# Mutating a minibinder against a DUF7683 domain-containing protein

The target is a DUF7683 domain-containing protein from Flavobacteriaceae, and the sequence used here may be a single domain of it.

Target sequence: MKKDFKIQRSITFYEKSGETLIGERILLEEDFPLLELKRMFETSEKDPLLYEQYNINKEMANRIANMIDFSFDFDKYEYFFETFNVDLEIGNGVRSKDH

Starting minibinder, 80 residues: SELKQALLYLNRILEKLAENKTPENYEFIIINLAPIAKKAGLAKKAEKVKKKFEEDPEEVGDAIEKLISKLKKKIREEMQ

The two are predicted to dock like this:
Amino acid sequence: MKKDFKIQRSITFYEKSGETLIGERILLEEDFPLLELKRMFETSEKDPLLYEQYNINKEMANRIANMIDFSFDFDKYEYFFETFNVDLEIGNGVRSKDH
Amino acid sequence: SELKQALLYLNRILEKLAENKTPENYEFIIINLAPIAKKAGLAKKAEKVKKKFEEDPEEVGDAIEKLISKLKKKIREEMQ
């Protein structure tokens, strides 16, 4: 691939009726290796490192809930898988906004 | 909807642009914007931003912001 960025992969969730980011759950590579993520999101060959945003549906949510302790509430939120470049000056850029 | 999803993602990209003003982050952001720009009919403008990054990686931040602004405008028009 072209370039390895220092990245963070997360589940982000937003208000269903608004535009407000509510929080995120950081996904550890040892629990979610790239190959499994590619299978889950049916990604294109044009996004080999999963840098695009992907919607999480209920079927994907069920698989994720079996792998980590995270509860989905699709009545309240929309959920996405997102990848971010983390800032090295902020100590690897790890942040949690779980509520 | 996909249109609202794109708007939410563009807002997050703007936050990341403001937090980290390095060529590494600009490159990452340009990669993330390309598919959104293509779907919105702004592929040529995205390519211009990519070329500016290649020529002047430290100074592309303003061009990225302008592209995001055009994308948000285009997406909001399609939602109406």

The target's site spans strands and loops. The strands supply aromatic Y14, F80 and F84 and acidic E24, E78 and E82, while the loops add F5, the stretch from K16 to E19, and the stretch from Y51 to N55. All structures and binding outcomes here are computed, not measured. Each variant is compared with its parent, the best design up to that point.

## Variant 1

Problem: Does R to Y at position 12 leave the binder binding better or worse than the parent?

Solution: Worse, by prediction. On helix 1, binder R12 lies against target Y14, L21 and F84 and forms a salt bridge with target E24. Tyrosine cannot supply that positive charge, a plausible cause, though the variant cannot be placed reliably on the target.

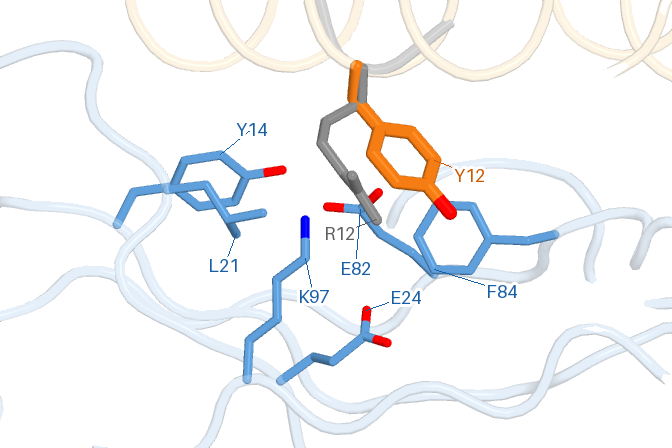
R to Y at position 12, overlaid on the parent's pose, with the old side chain gray, the new one orange, and target residues including Y14, E24 and F84 blue. Here and below, any dashes link polar atoms that lie close in one sampled model; the text follows the consensus of the predictions, so the two can differ.

## Variant 2

Problem: Could F to D at position 28, with I to E at position 31, cost the binder some grip?

Solution: Yes, the predicted grip loosens. Both helix 2 residues touch target F5, and binder F28 also meets target Y51, T83, F84 and N85. The new arrangement is uncertain. Carboxylates probably suit this aromatic patch poorly, but neither mutation can be blamed separately.

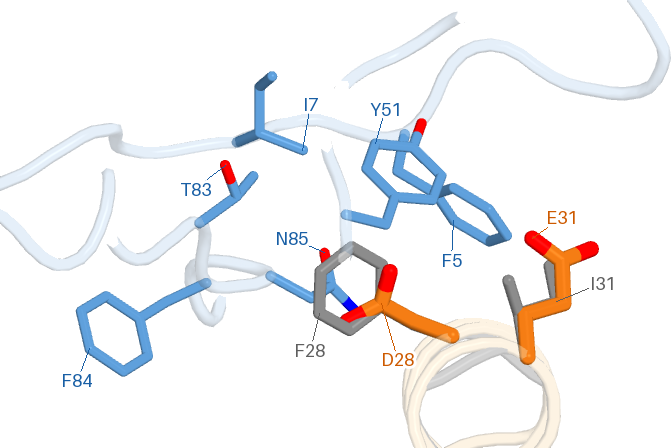
F to D at position 28 and I to E at position 31, overlaid on the parent's pose near target F5, Y51 and F84.

## Variant 3

Problem: Is binding diminished by K to W at position 16?

Solution: Yes, modelled binding is diminished. Binder K16, on helix 1, rests on target F84 near the like charge of target R95. Tryptophan removes that repulsion yet yields no dependable pose, perhaps because its rigid rings fit less easily than a flexible lysine.

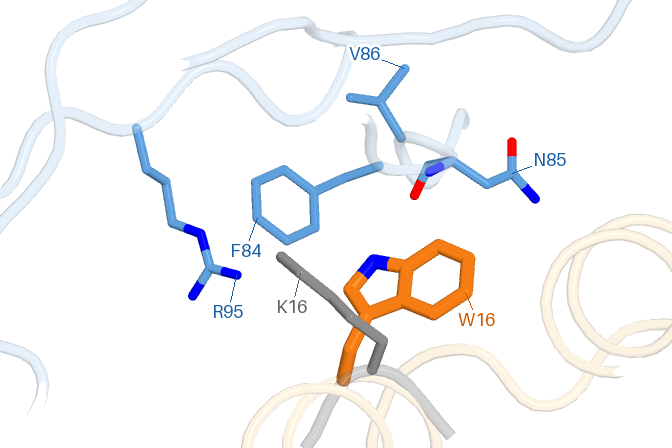
K to W at position 16, overlaid on the parent's pose near target F84 and R95.

## Variant 4

Problem: How does L to V at position 7 change affinity?

Solution: It is predicted to lower it. Binder L7 only grazes target E19, and the variant's placement is unresolved, so contacts do not explain the loss. Valine's weaker preference for helices may unsettle helix 1.

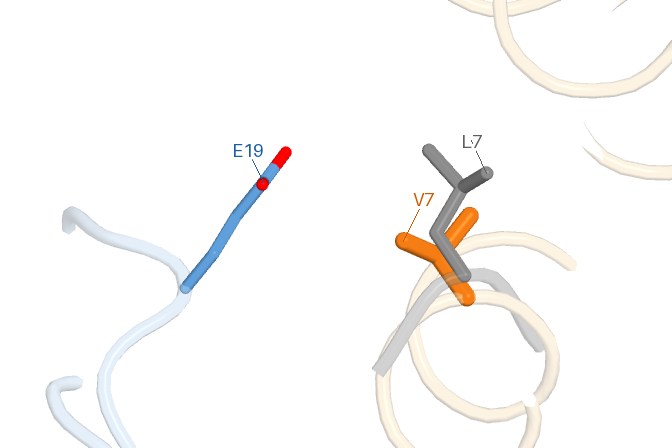
L to V at position 7, overlaid on the parent's pose near target E19.

## Variant 5

Problem: What happens to binding with R to L at position 12?

Solution: Computed binding goes down, and no clear pose emerges. Leucine could suit target Y14, L21 and F84, but like tyrosine it cannot pair with target E24. Hydrophobic contact alone seems insufficient here.

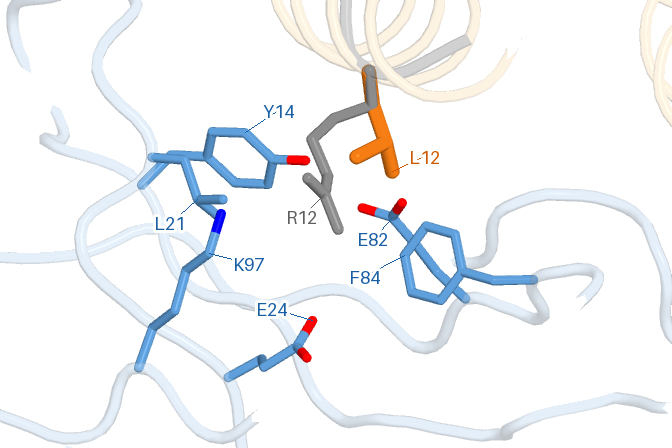
R to L at position 12, overlaid on the parent's pose near target L21, E24 and F84.

## Variant 6

Problem: Do Q to F at position 5 and N to R at position 11 leave binding better or worse?

Solution: Worse, the prediction says. On helix 1, binder Q5 sits against target Q53 and F80, while binder N11 brushes target E19. Both replacements are bulkier, but without a trustworthy pose the cause remains open.

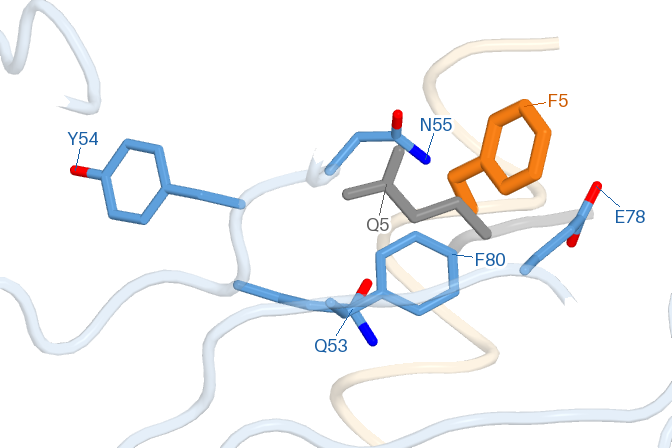
Q to F at position 5, overlaid on the parent's pose near target Q53 and F80.

## Variant 7

Problem: Could Y to F at position 9, with E to T at position 24, weaken the binder's hold?

Solution: No, the predicted hold tightens greatly, and this variant becomes the parent. On helix 1, binder Y9 touches target Q53 and hydrogen-bonds to the backbone of target Y51. Phenylalanine gives up that bond but lies against target E52, Q53 and F84.

On helix 2, binder E24 scarcely reaches target K3, F5 and N85, whereas threonine settles against target F5 and D87. Binder F28 also gains contact with target I7. Closer packing and the removal of a negative charge near target D87 may both help, though this variant cannot separate the two mutations.

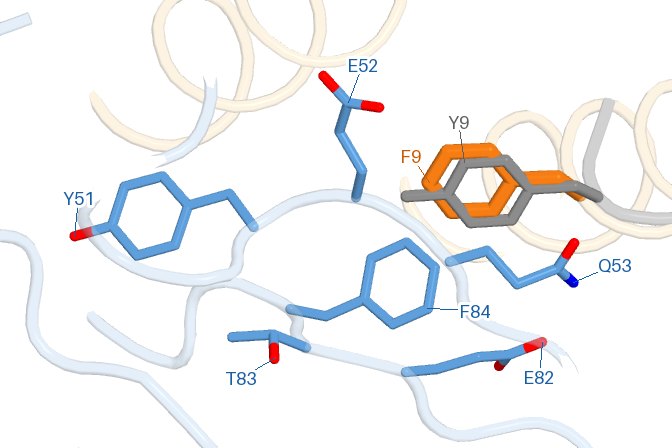
Y to F at position 9, beside target Y51, E52, Q53 and F84.

## Variant 8

Problem: Is binding diminished by R to M at position 12?

Solution: Yes, predicted binding falls sharply. In this parent, binder R12 forms salt bridges with target E24 and E82 and touches target L21 and F84. Methionine, long but neutral, gives no reliable pose, again suggesting that the charge matters.

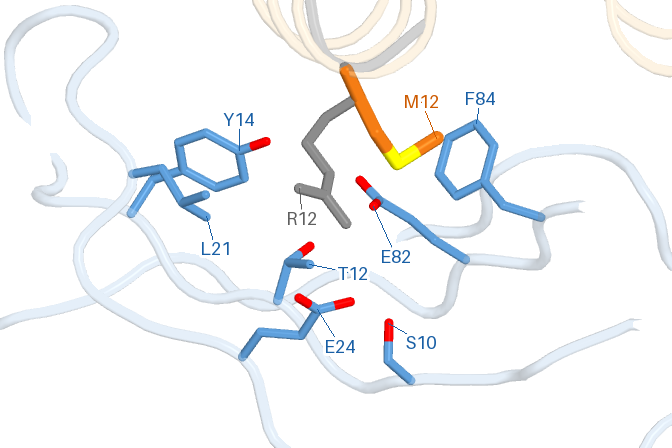
R to M at position 12, overlaid on the parent's pose near target E24, E82 and F84.

## Variant 9

Problem: How do K to E at position 16 and F to H at position 28 change affinity?

Solution: They lower computed affinity greatly and leave the pose uncertain. Binder K16 leans on target F84, and binder F28 nestles among target F5, I7, Y51 and T83 to N85. Smaller, more polar histidine may fill that space poorly, but the charge reversal could also contribute.

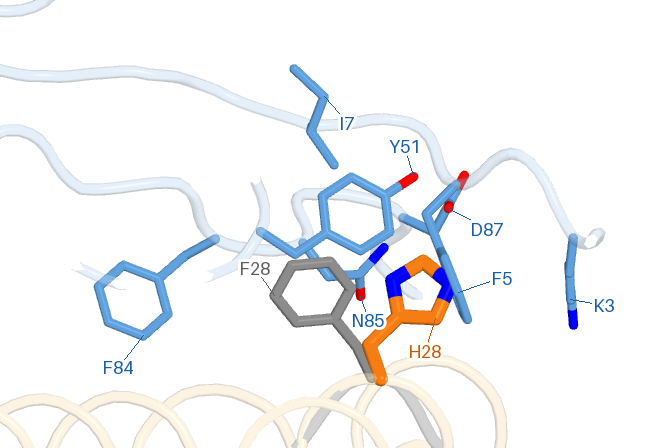
F to H at position 28, overlaid on the parent's pose near target F5, I7, Y51 and F84.

## Variant 10

Problem: What happens to binding with Q to M at position 5?

Solution: It is expected to go down. Methionine keeps contact with target F80 and reaches N55, but loses glutamine's hydrogen bond to the backbone of target Q53. Elsewhere, binder K4 loses its bond to target G18, and binder T24 parts from target D87. A new hydrogen bond from binder N20 to target N85 apparently does not compensate.

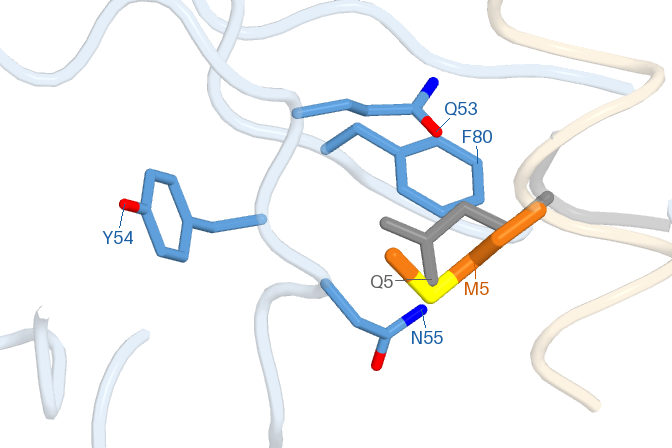
Q to M at position 5, beside target Q53, N55 and F80.

## Variant 11

Problem: Does K to R at position 4 leave binding better or worse than in the parent?

Solution: Better, by prediction, and the mutation is carried forward. Binder K4, on helix 1, pairs with target E78 and hydrogen-bonds to the backbone of target K16 and G18. Arginine keeps these, adds a bond to the backbone of target E15 and touches S17. Its broad guanidinium group probably serves this loop better, although binder I31 loses contact with target M1.

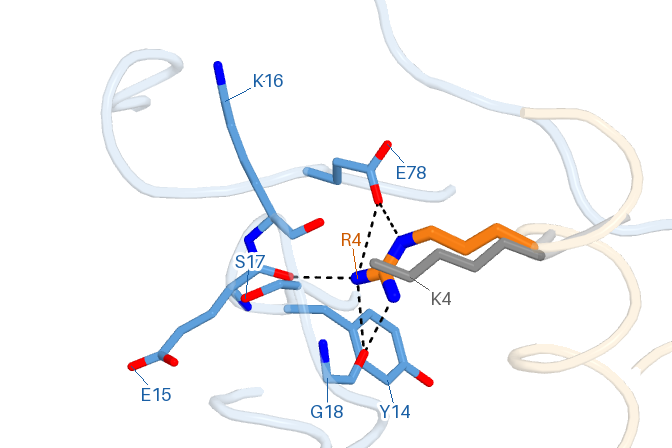
K to R at position 4, beside target E15, K16, S17, G18 and E78.

## Variant 12

Problem: Could L to Y at position 8 cost the binder some grip?

Solution: Yes, the modelled grip loosens greatly. Binder L8, on helix 1, fits against target Y14, E19 and F80. Tyrosine retains these and hydrogen-bonds to the backbone of target G18. However, binder R4 and R12 lose packing against target S17 and E82 respectively, suggesting that the larger ring disturbs its neighbors.

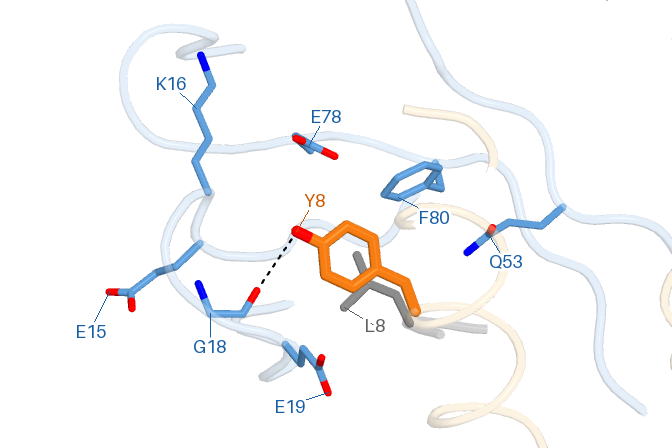
L to Y at position 8, beside target G18, E19 and F80.

## Variant 13

Problem: Is binding diminished by L to M at position 8 together with N to R at position 32?

Solution: Yes, predicted binding is much diminished. Methionine touches the same target residues as leucine. On helix 2, arginine keeps asparagine's bond to the backbone of target Y51, leans on that residue and adds a bond to the backbone of target T83. These contacts do not explain the loss, and either mutation could be responsible.

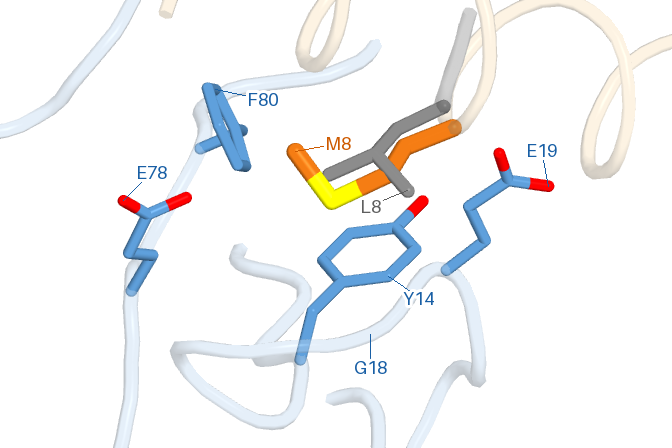
L to M at position 8, beside target Y14, E19 and F80.

## Variant 14

Problem: How does F to Y at position 9 change affinity?

Solution: It leaves computed affinity about unchanged, and the parent keeps F9. Either ring rests on target Q53 and F84, though with tyrosine, binder Q5 and N32 lose their bonds to the target backbone. This reversal hints that threonine at position 24 supplies much of the gain in variant 7.

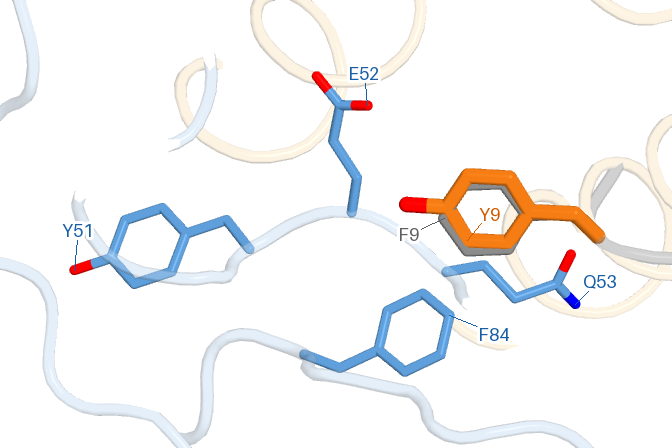
F to Y at position 9, beside target Q53 and F84.

## Variant 15

Problem: What happens to binding with R to F at position 76?

Solution: Predicted binding drops steeply, with no dependable placement. Binder R76 reaches from helix 4 to form a salt bridge with target E19. Phenylalanine cannot replace that pairing, which may account for the drop.

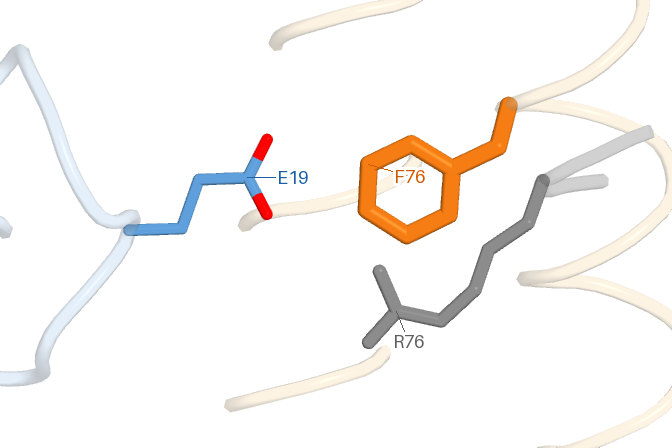
R to F at position 76, overlaid on the parent's pose near target E19.

## Variant 16

Problem: Does N to Q at position 32 leave binding better or worse?

Solution: Better, as modelled, and the mutation is kept. Binder N32 bonds to the backbone of target Y51. Glutamine retains that bond, adds one to the backbone of target T83 and touches F84, while binder P35 gains contact with target E52. The extra methylene seems to give the amide a useful reach.

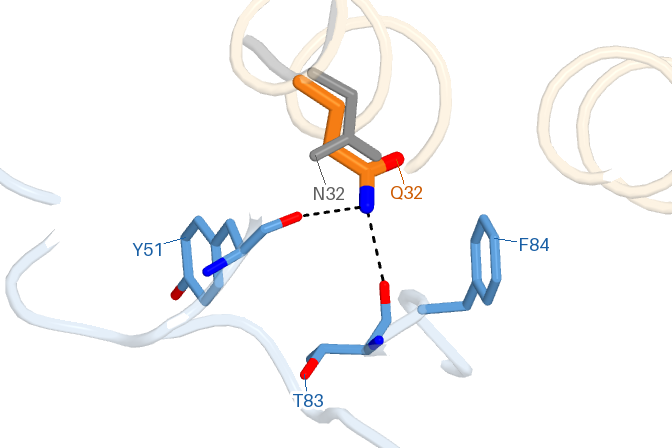
N to Q at position 32, beside target Y51, T83 and F84.

## The resulting design

The best design is variant 16, predicted to bind far better than the start. It carries K to R at position 4, Y to F at position 9, E to T at position 24 and N to Q at position 32.

Final sequence: SELRQALLFLNRILEKLAENKTPTNYEFIIIQLAPIAKKAGLAKKAEKVKKKFEEDPEEVGDAIEKLISKLKKKIREEMQ

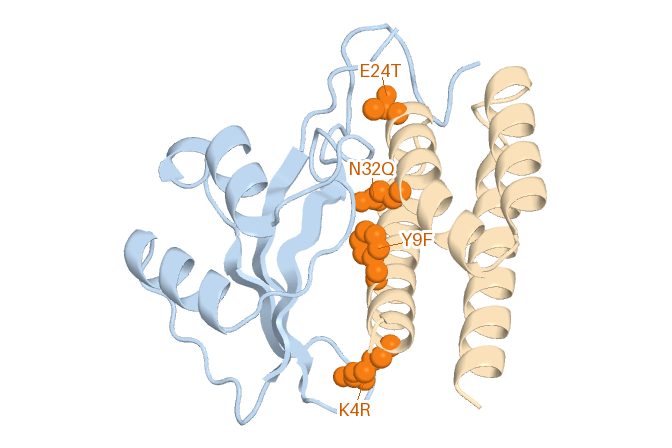
The whole final complex, with the target pale blue, the binder pale orange and the side chains that differ from the start as orange spheres.

## What does this target want from a binder?

The predictions favor an interface carried by helices 1 and 2, with support from helix 4. Arginines meet the target's acids: binder R4 pairs with target E78, binder R12 with target E24 and E82, and binder R76 with target E19.

For packing, they favor leucine at position 8 against target Y14 and F80, phenylalanine at 28 among target F5, Y51 and F84, and either phenylalanine or tyrosine at 9. Glutamines at 5 and 32 bond to the target backbone, and threonine appears to suit position 24. Binder L7, K16 and I31 are retained.

The predictions argue against neutral replacements at 12 or 76, bulky rings at 8 or 16, and combinations that make position 28 polar. An added hydrogen bond does not ensure better predicted binding, so each mutation is best judged by its effect on the whole interface.